# Mutating a miniprotein binder on a NADAR domain

The surface this binder covers is made mostly of loops, rich in prolines and aromatic rings, with charged side chains scattered among them. It belongs to a NADAR domain-containing protein from Bacteroidales. All structures and binding changes here are computed, not measured in a lab.

Target sequence: MKYTIETIKEIMRSRPDTEIIYFWGHTPNPKKITAACLSQWYDCYFTVDGVQYHTTEQYMMASKAMLFGDREVFEEIMAASSPFDYKKLGRKIRNFDQALWDVKKYDIVAEGNRAKFGQNPDIGAFLLSTGDAILAEASPYDKIWGIGIDREQAVKGGIEQWKGENLLGCALMDTRDRLKTCK

Starting binder, 93 residues: RLTYLEALLQVYRTASPQARLLLIALMRNAAASARANPAASTYTVSPGFVRGRVDYYLERGYYDEDGDFHYRRGYRHDHDRDRDDRDRDRDRR

Co-folded model of the target and the binder:
């Protein structure tokens, strides 16, 4: 993987003045595009393989349900109207296998974000406007997709205080790179 | 059934001032998506789907004059995850 916690640390060592953009929160601002658009829970319409989604969390949980063949939970996810429901429904997926999920989850989330930002030019422009900044999900609870500490702690302590893998930030930086080269 | 943008507009017409702020943001996204991806203009939803989305956000907080959203006490810091879902890593790991 091009972006990992280790490659991010290397970037920061070689370019100490690299900006880190911390994002947390998903509620859109009616006046402007904000970093909320980076959230898995941000309300944004996109399609993958002809199927319609309105958050990357919905896409992630729908894909997880299908990965394990749980069509009942898949249909519930597709009918639900909030990211809270998608999260709860993901917990109900039958025949869940952590090892298989760990192998597939990054590419699933990256594909969802490629569709989201590739199909929505206003937030695509926001993502491109972050330049070469490191993108970090400042979630105090998520040590897989986020950095496992909140924004206040992260700003004070820098990257050495991170307690999570920041896989969402990594997927967003991969997506940003694709947008830079897309025609 | 209505297209997503039509459903947003329908709910907007009778929405509270707070709900209208959210709906403006959602309509901005829907319109941008429709311009960039013609298939997006064919997405349809029930009238209740949009109201469910509005209810989700307004249960959690409110917009200030700058359009910034402020979470009510029970939802502070956990807006990307419900506070009842504190073991999110188990289901996503």
């Amino acid at each position: 993987m091009k972006y990992t916690i280790e490659t991010i640390k290397e970037i920061m060592r070689s370019r100490p003045d690299t900006e880190i953009i911390y994002f947390w929160g998903h509620t859109p601002n009616p006046k402007k595009i904000t970093a909320a658009c980076l959230s898995q829970w941000y309300d944004c319409y996109f399609t993958v393989d002809g199927v319609q989604y309105h958050t990357t969390e919905q896409y992630m949980m729908a894909s997880k349900a299908m990965l394990f063949g749980d069509r009942e939970v898949f249909e519930e996810i597709m009918a639900a109207s909030s990211p809270f429901d998608y999260k709860k429904l993901g917990r109900k997926i039958r025949n869940f296998d952590q090892a298989l999920w760990d192998v597939k989850k990054y590419d699933i989330v990256a594909e969802g974000n490629r569709a989201k930002f590739g199909q929505n030019p206003d937030i695509g422009a926001f993502l491109l406007s972050t330049g070469d900044a490191i993108l970090a999900e400042a979630s105090p609870y998520d040590k897989i997709w986020g950095i496992g500490i909140d924004r206040e702690q992260a700003v004070k302590g820098g990257i050495e205080q991170w307690k999570g893998e920041n896989l969402l930030g990594c997927a967003l930086m991969d997506t940003r790179d694709r947008l830079k080269t897309c025609k | 059934r209505l297209t997503y943008l039509e459903a947003l507009l329908q709910v907007y017409r009778t929405a509270s001032p707070q709900a209208r702020l959210l709906l403006i943001a959602l309509m901005r996204n829907a319109a941008a998506s429709a311009r960039a991806n013609p298939a997006a203009s064919t997405y349809t939803v029930s009238p209740g789907f949009v109201r469910g989305r509005v209810d989700y956000y307004l249960e959690r907080g409110y917009y200030d004059e700058d359009g910034d959203f402020h979470y009510r006490r029970g939802y502070r810091h956990d807006h990307d995850r419900d506070r009842d879902d504190r073991d999110r890593d188990r289901d996503r790991r």

Each trial mutates the template, meaning the best binder so far.

## Trial 1

Q: Binder Asp85 forms a salt bridge with target Lys87, and binder Arg88 grazes target Arg91. Might D85E+R88N be expected to bind more poorly?

A: No; predicted binding is similar, so the template stays. Neither new residue holds a steady contact, suggesting that this salt bridge is dispensable.

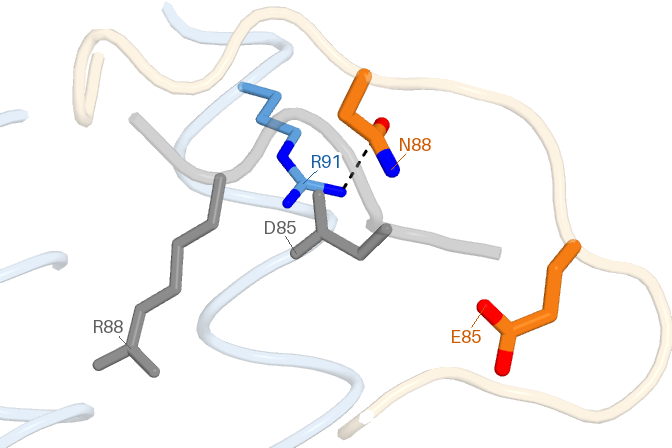
D85E+R88N near target Arg91, with the old binder laid onto the new pose; old side chains are gray, new ones orange and target residues blue. In every panel, a dashed line is a polar contact in that particular model; the text counts only contacts that most of the models share.

## Trial 2

Q: Binder His79 hydrogen-bonds to target Trp24, and binder Arg92 pairs with target Glu57 and Asp142. Does H79G+R92M bind the target better or worse than the template?

A: Neither; predicted binding looks about equal. Gly79 makes only glancing contact, and Met92 retains just a backbone hydrogen bond to target Trp101. Both original side chains seem expendable.

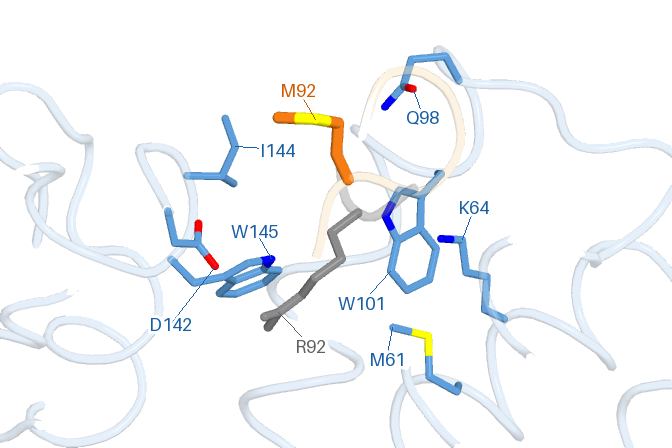
R92M with target Met61, Trp101 and Asp142.

## Trial 3

Q: Binder Leu21 rests on target Pro30, and binder Leu26 on target Asp43. What is the expected effect of L21I+L26M?

A: It is expected to diminish binding. Ile21 still meets the proline, but Met26 scarcely reaches the aspartate, and binder Tyr56 loses target His26 and Pro83. Either change in shape could unsettle the helix carrying these residues.

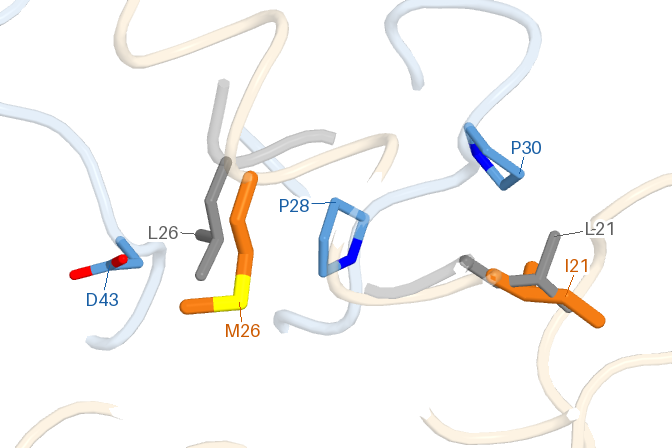
L21I+L26M with target Pro28, Pro30 and Asp43.

## Trial 4

Q: Binder Tyr4 has no steady contact, while binder Arg93 lies against target Ile144. Might Y4F+R93K be expected to weaken binding?

A: No; predicted binding is similar. Phe4 remains unengaged, and Lys93 still meets the isoleucine. Both swaps largely preserve the chemistry, which may explain the tolerance.

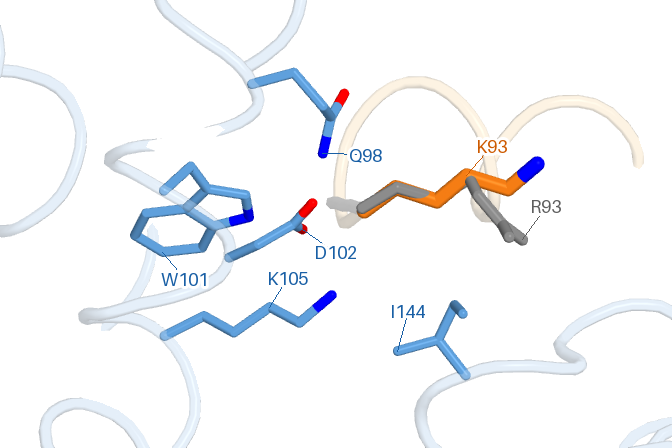
R93K with target Gln98, Lys105 and Ile144.

## Trial 5

Q: Binder Arg86 and Asp87 have no lasting hold on the target. Is binding better or worse with R86M+D87N?

A: Neither, the model predicts. Met86 settles against target Tyr141, while Asn87 stays free. Methionine suits an aromatic ring, but this extra contact brings no evident gain.

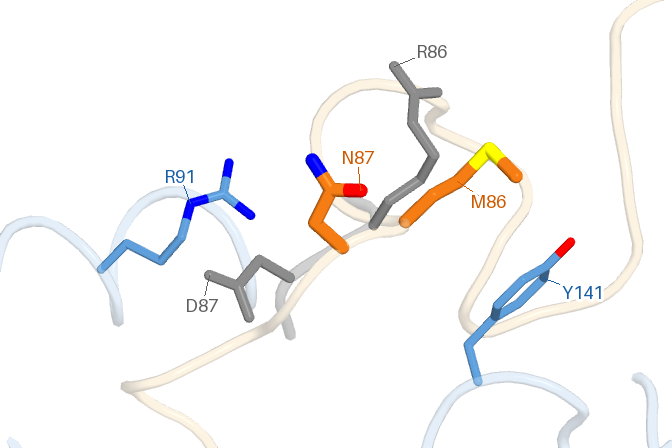
R86M+D87N with target Arg91 and Tyr141.

## Trial 6

Q: Binder Leu21 covers target Pro30, and the backbone of binder Glu65 hydrogen-bonds to target Lys31. What should L21M+E65A do to binding?

A: No real effect is expected. Both contacts survive, probably because methionine supplies another hydrophobic surface and a backbone bond needs no glutamate side chain.

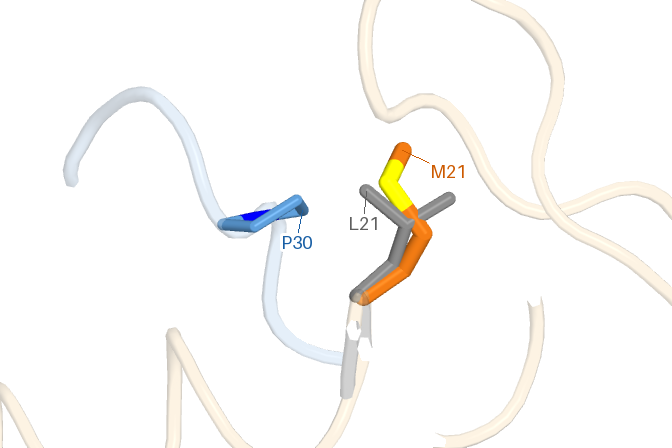
L21M with target Pro30.

## Trial 7

Q: The backbone of binder Gly67 hydrogen-bonds to target Asn29, and binder Phe69 leans on target Thr27. Might G67N+F69Q be expected to bind more poorly?

A: Yes, far poorer binding is expected, and the pair is dropped. Both positions lose contact and the binder shifts. Glycine may allow a close backbone approach, and the ring may steady the strand against the target loop, but their contributions cannot be separated here.

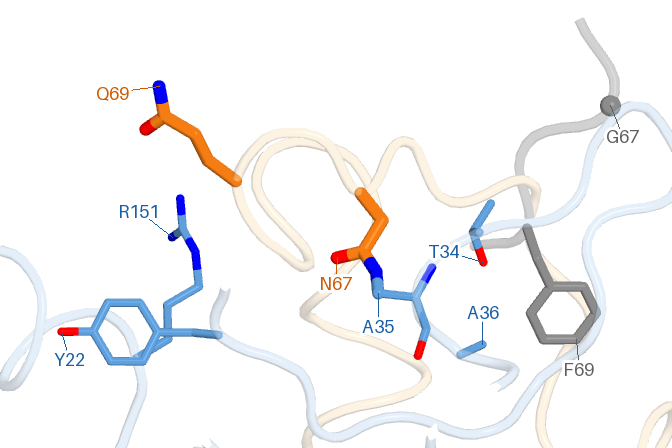
G67N+F69Q with target Tyr22, Thr34 and Arg151, the old binder laid onto the new pose.

## Trial 8

Q: Binder Ile24 and Tyr63 both touch target Pro30; the tyrosine also meets target Thr27 and hydrogen-bonds to the Pro28 backbone. Does I24Y+Y63L leave the binder holding the target more or less tightly than the template?

A: Neither; the prediction is about level. Tyr24 and Leu63 both cover the proline. Hydrophobic contact there may be enough without the hydrogen bond.

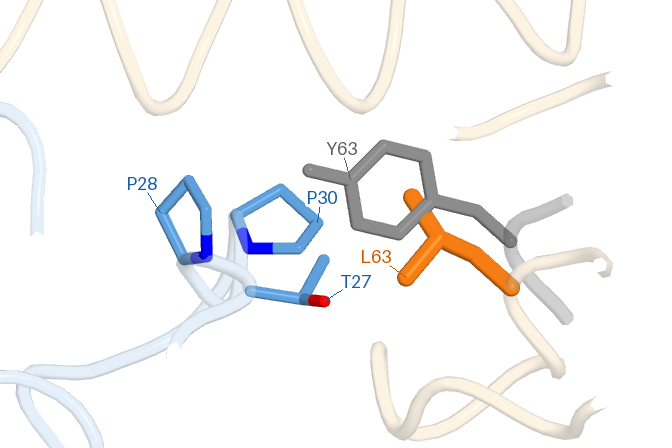
Y63L with target Thr27, Pro28 and Pro30.

## Trial 9

Q: Binder Asp66 bonds through its backbone to target Asn29, and binder Arg88 brushes target Arg91. What effect is expected from D66M+R88M?

A: Essentially none is expected. Met66 keeps the backbone bond, and Met88 finds no steady partner. Neither original charge appears necessary.

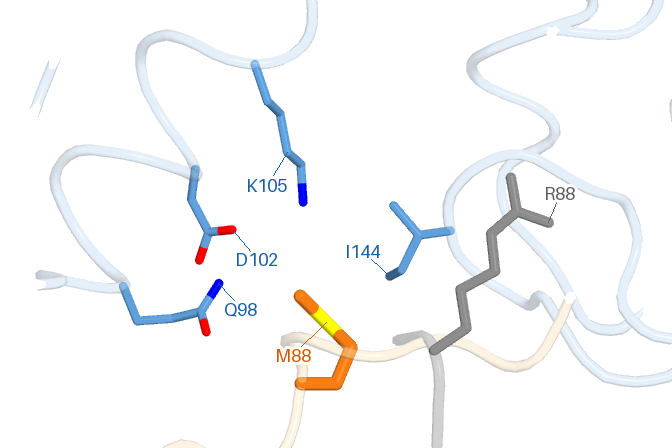
R88M with target Gln98, Asp102 and Lys105, the old binder laid onto the new pose.

## Trial 10

Q: Binder Arg53 forms a salt bridge with target Asp43 and touches target His54 and Ser81. Binder Asp80 lies on target Trp24, near the like charge of Glu137. Might R53A+D80K be expected to weaken binding?

A: No; predicted binding is similar. Both new residues hardly touch the target. Either the bridge matters little here, or relieving the repulsion offsets its loss.

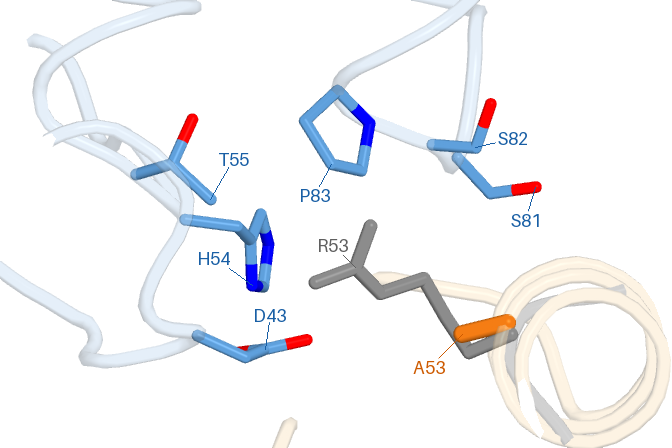
R53A with target Asp43, His54 and Ser81.

## Trial 11

Q: Binder Tyr63 spans target Thr27, Pro28 and Pro30, while binder Asp89 sits near the like charge of target Asp142. Is Y63K+D89E better or worse than the template?

A: Far worse, by prediction. Lys63 holds only target Thr27, Glu89 has no steady contact, and binder Gly67 and Asp68 lose their bonds to target Asn29. Since leucine was tolerated at 63, replacing hydrophobic cover on the proline with a charge is the likelier cause, though it is not tested alone.

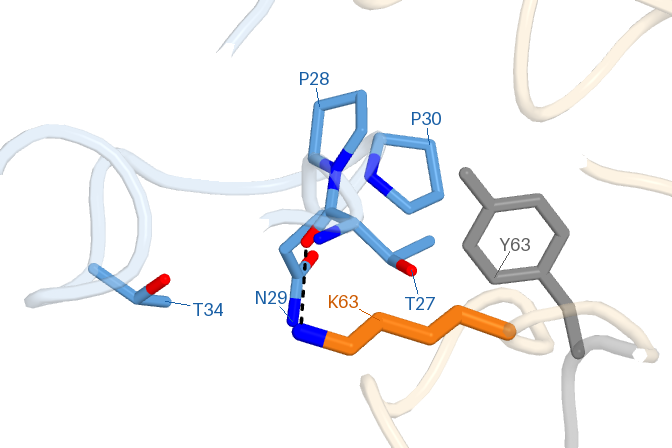
Y63K with target Thr27, Asn29 and Pro30.

## Trial 12

Q: Binder Arg53 pairs with target Asp43, and binder Arg93 touches target Lys105 and Ile144. What is the expected effect of R53H+R93V?

A: It is expected to diminish binding. His53 hydrogen-bonds to the aspartate, Val93 moves to target Met61 and Lys64, and binder Tyr57 loses target Pro28. Alanine was tolerated at 53 in trial 10, so the missing salt bridge is an incomplete explanation; poor histidine fit or the valine may contribute.

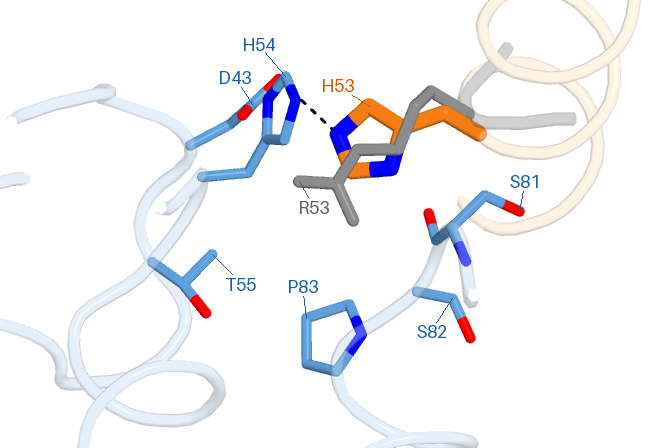
R53H with target Asp43, His54 and Ser81.

## Trial 13

Q: Binder Leu26 rests on target Asp43. Binder Tyr56 hydrogen-bonds to target His26 and lies against target Ser82 and Pro83. Might L26N+Y56I be expected to bind more poorly?

A: Yes, poorer binding is expected. Asn26 gains a hydrogen bond to the aspartate, and Ile56 touches target Phe84 instead. Both replacements of Leu26 have accompanied a decline, hinting that its shape matters, although losing the tyrosine ring could also be responsible.

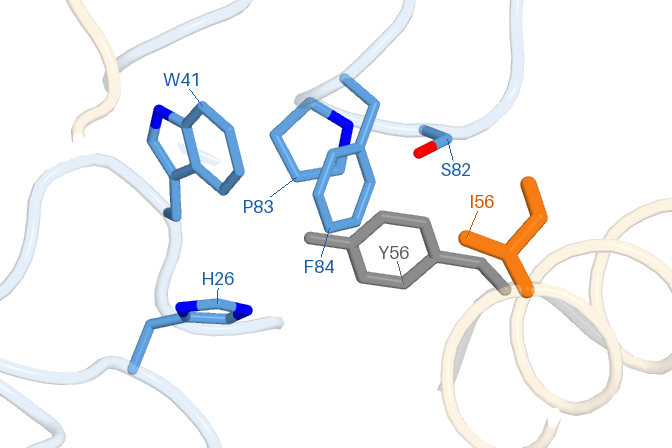
Y56I with target His26, Pro83 and Phe84.

## Trial 14

Q: Binder Asn29 hydrogen-bonds to target Tyr42 and the Asp43 backbone, while binder Arg53 pairs with the Asp43 side chain. Does N29Q+R53A bind the target better or worse than the template?

A: Worse, the model predicts. Gln29 merely touches target Cys44, and Ala53 has no steady contact. R53A was tolerated alongside D80K, so suspicion falls on glutamine, which may be too long for this spot.

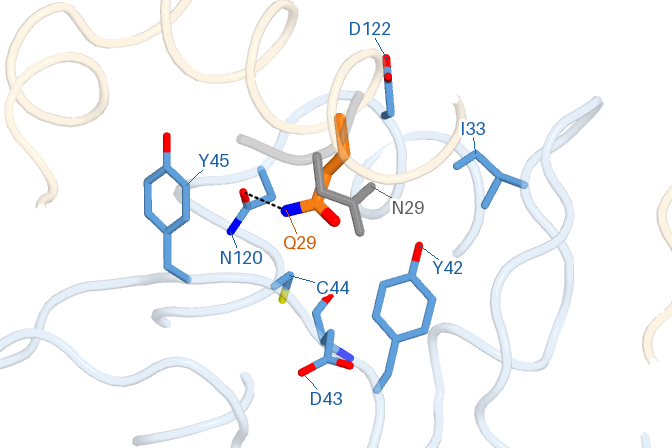
N29Q with target Tyr42, Asp43 and Cys44.

## Trial 15

Q: Binder Phe49 lies against target His54 and Ser81, and binder His79 bonds to target Trp24, Gly25 and His26. What should F49Q+H79R do to binding?

A: It is expected to enhance binding, and this variant becomes the template. Gln49 only brushes target Ala80 and Ser81, while Arg79 lies on the tryptophan, a favorable partner for arginine. Binder Asn29 leaves target Tyr42 for Asp122, and binder Ser33 reaches target Asn120. This rearrangement may explain the gain, which neither mutation can claim alone.

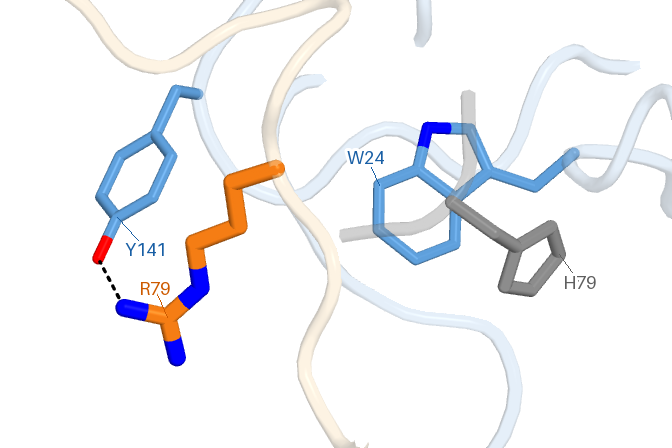
H79R with target Trp24 and Tyr141, the old binder laid onto the new pose.

## Trial 16

Q: Binder Asn29 now hydrogen-bonds to target Asp122, and binder Arg86 has no steady contact. Might N29S+R86D be expected to bind more poorly?

A: No; it is predicted to bind better and becomes the template. Ser29 keeps the bond, Asp86 stays free, and binder Tyr57 gains a hydrogen bond to the target His26 backbone. A short polar side chain may fit best at 29, consistent with glutamine's result, though the charge reversal at 86 could also help.

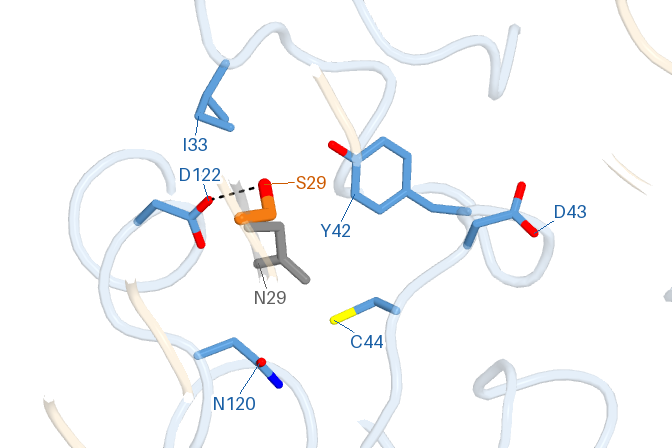
N29S with target Tyr42, Asn120 and Asp122.

## Trial 17

Q: Binder Tyr4 now rests on target Tyr45, and binder Arg53 pairs with target Asp43 while touching His54 and Pro83. Is Y4R+R53I better or worse than the template?

A: Far worse, by prediction, so the template stays. Arg4 takes over the salt bridge and still meets the tyrosine, but Ile53 makes only faint contact. Binder Tyr56 and Tyr57 lose hydrogen bonds to target His26 and Asp43, respectively. The relocated charge or the branched isoleucine may disturb that arrangement.

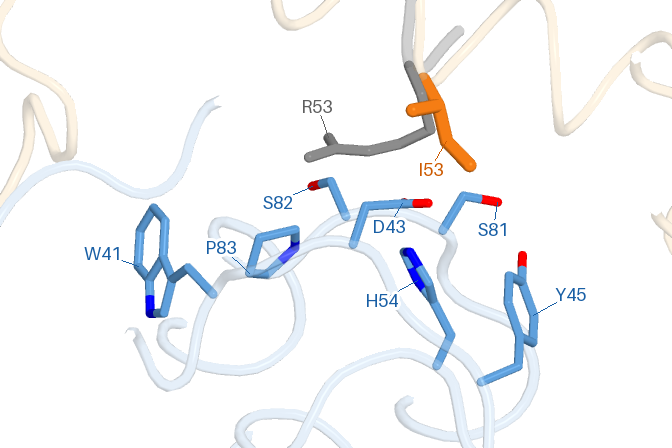
R53I with target Asp43, His54 and Pro83.

## What this target wants

The best design comes from trial 16. It carries N29S+F49Q+H79R+R86D and is predicted to bind far better than the start, with a confidently modelled interface.

Final binder: RLTYLEALLQVYRTASPQARLLLIALMRSAAASARANPAASTYTVSPGQVRGRVDYYLERGYYDEDGDFHYRRGYRHDRDRDRDDDDRDRDRR

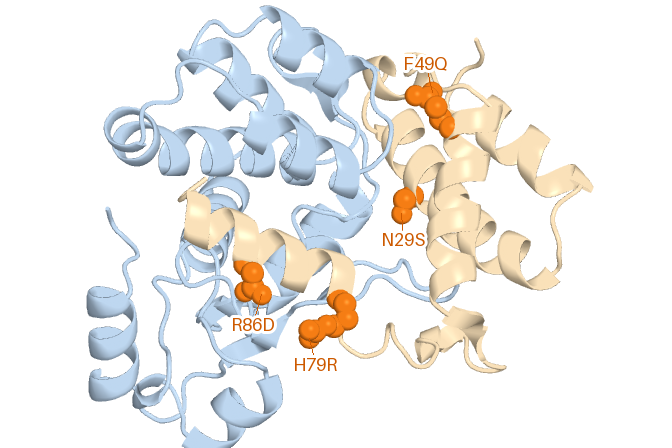
The final complex, with the target pale blue, the binder pale orange and side chains that differ from the start as orange spheres.

The predictions favor close cover of the target loop from His26 to Pro30. Binder Leu21, Leu22, Leu26 and Tyr63 supply hydrophobic surface for its prolines, Tyr56 and Tyr57 hydrogen-bond to its histidine, and Gly67 and Phe69 hold a strand against it. Position 63 accepts tyrosine or leucine, at least with Tyr24 alongside.

Around that loop, the models favor a short polar residue at binder 29 facing target Asp122, and Gln49 together with Arg79. Keeping binder Tyr4 on target Tyr45 and binder Arg53 by target Asp43 is the safer choice, although the arginine was dispensable in one pairing.

The predictions argue against lysine at binder 63, glutamine at 29, histidine or isoleucine at 53, and replacing Leu26 or the Gly67 and Phe69 pair. These lessons are inferred from paired mutations. Several salt bridges in the binder's charged tail can be lost with little predicted effect, so a contact's presence does not prove its importance.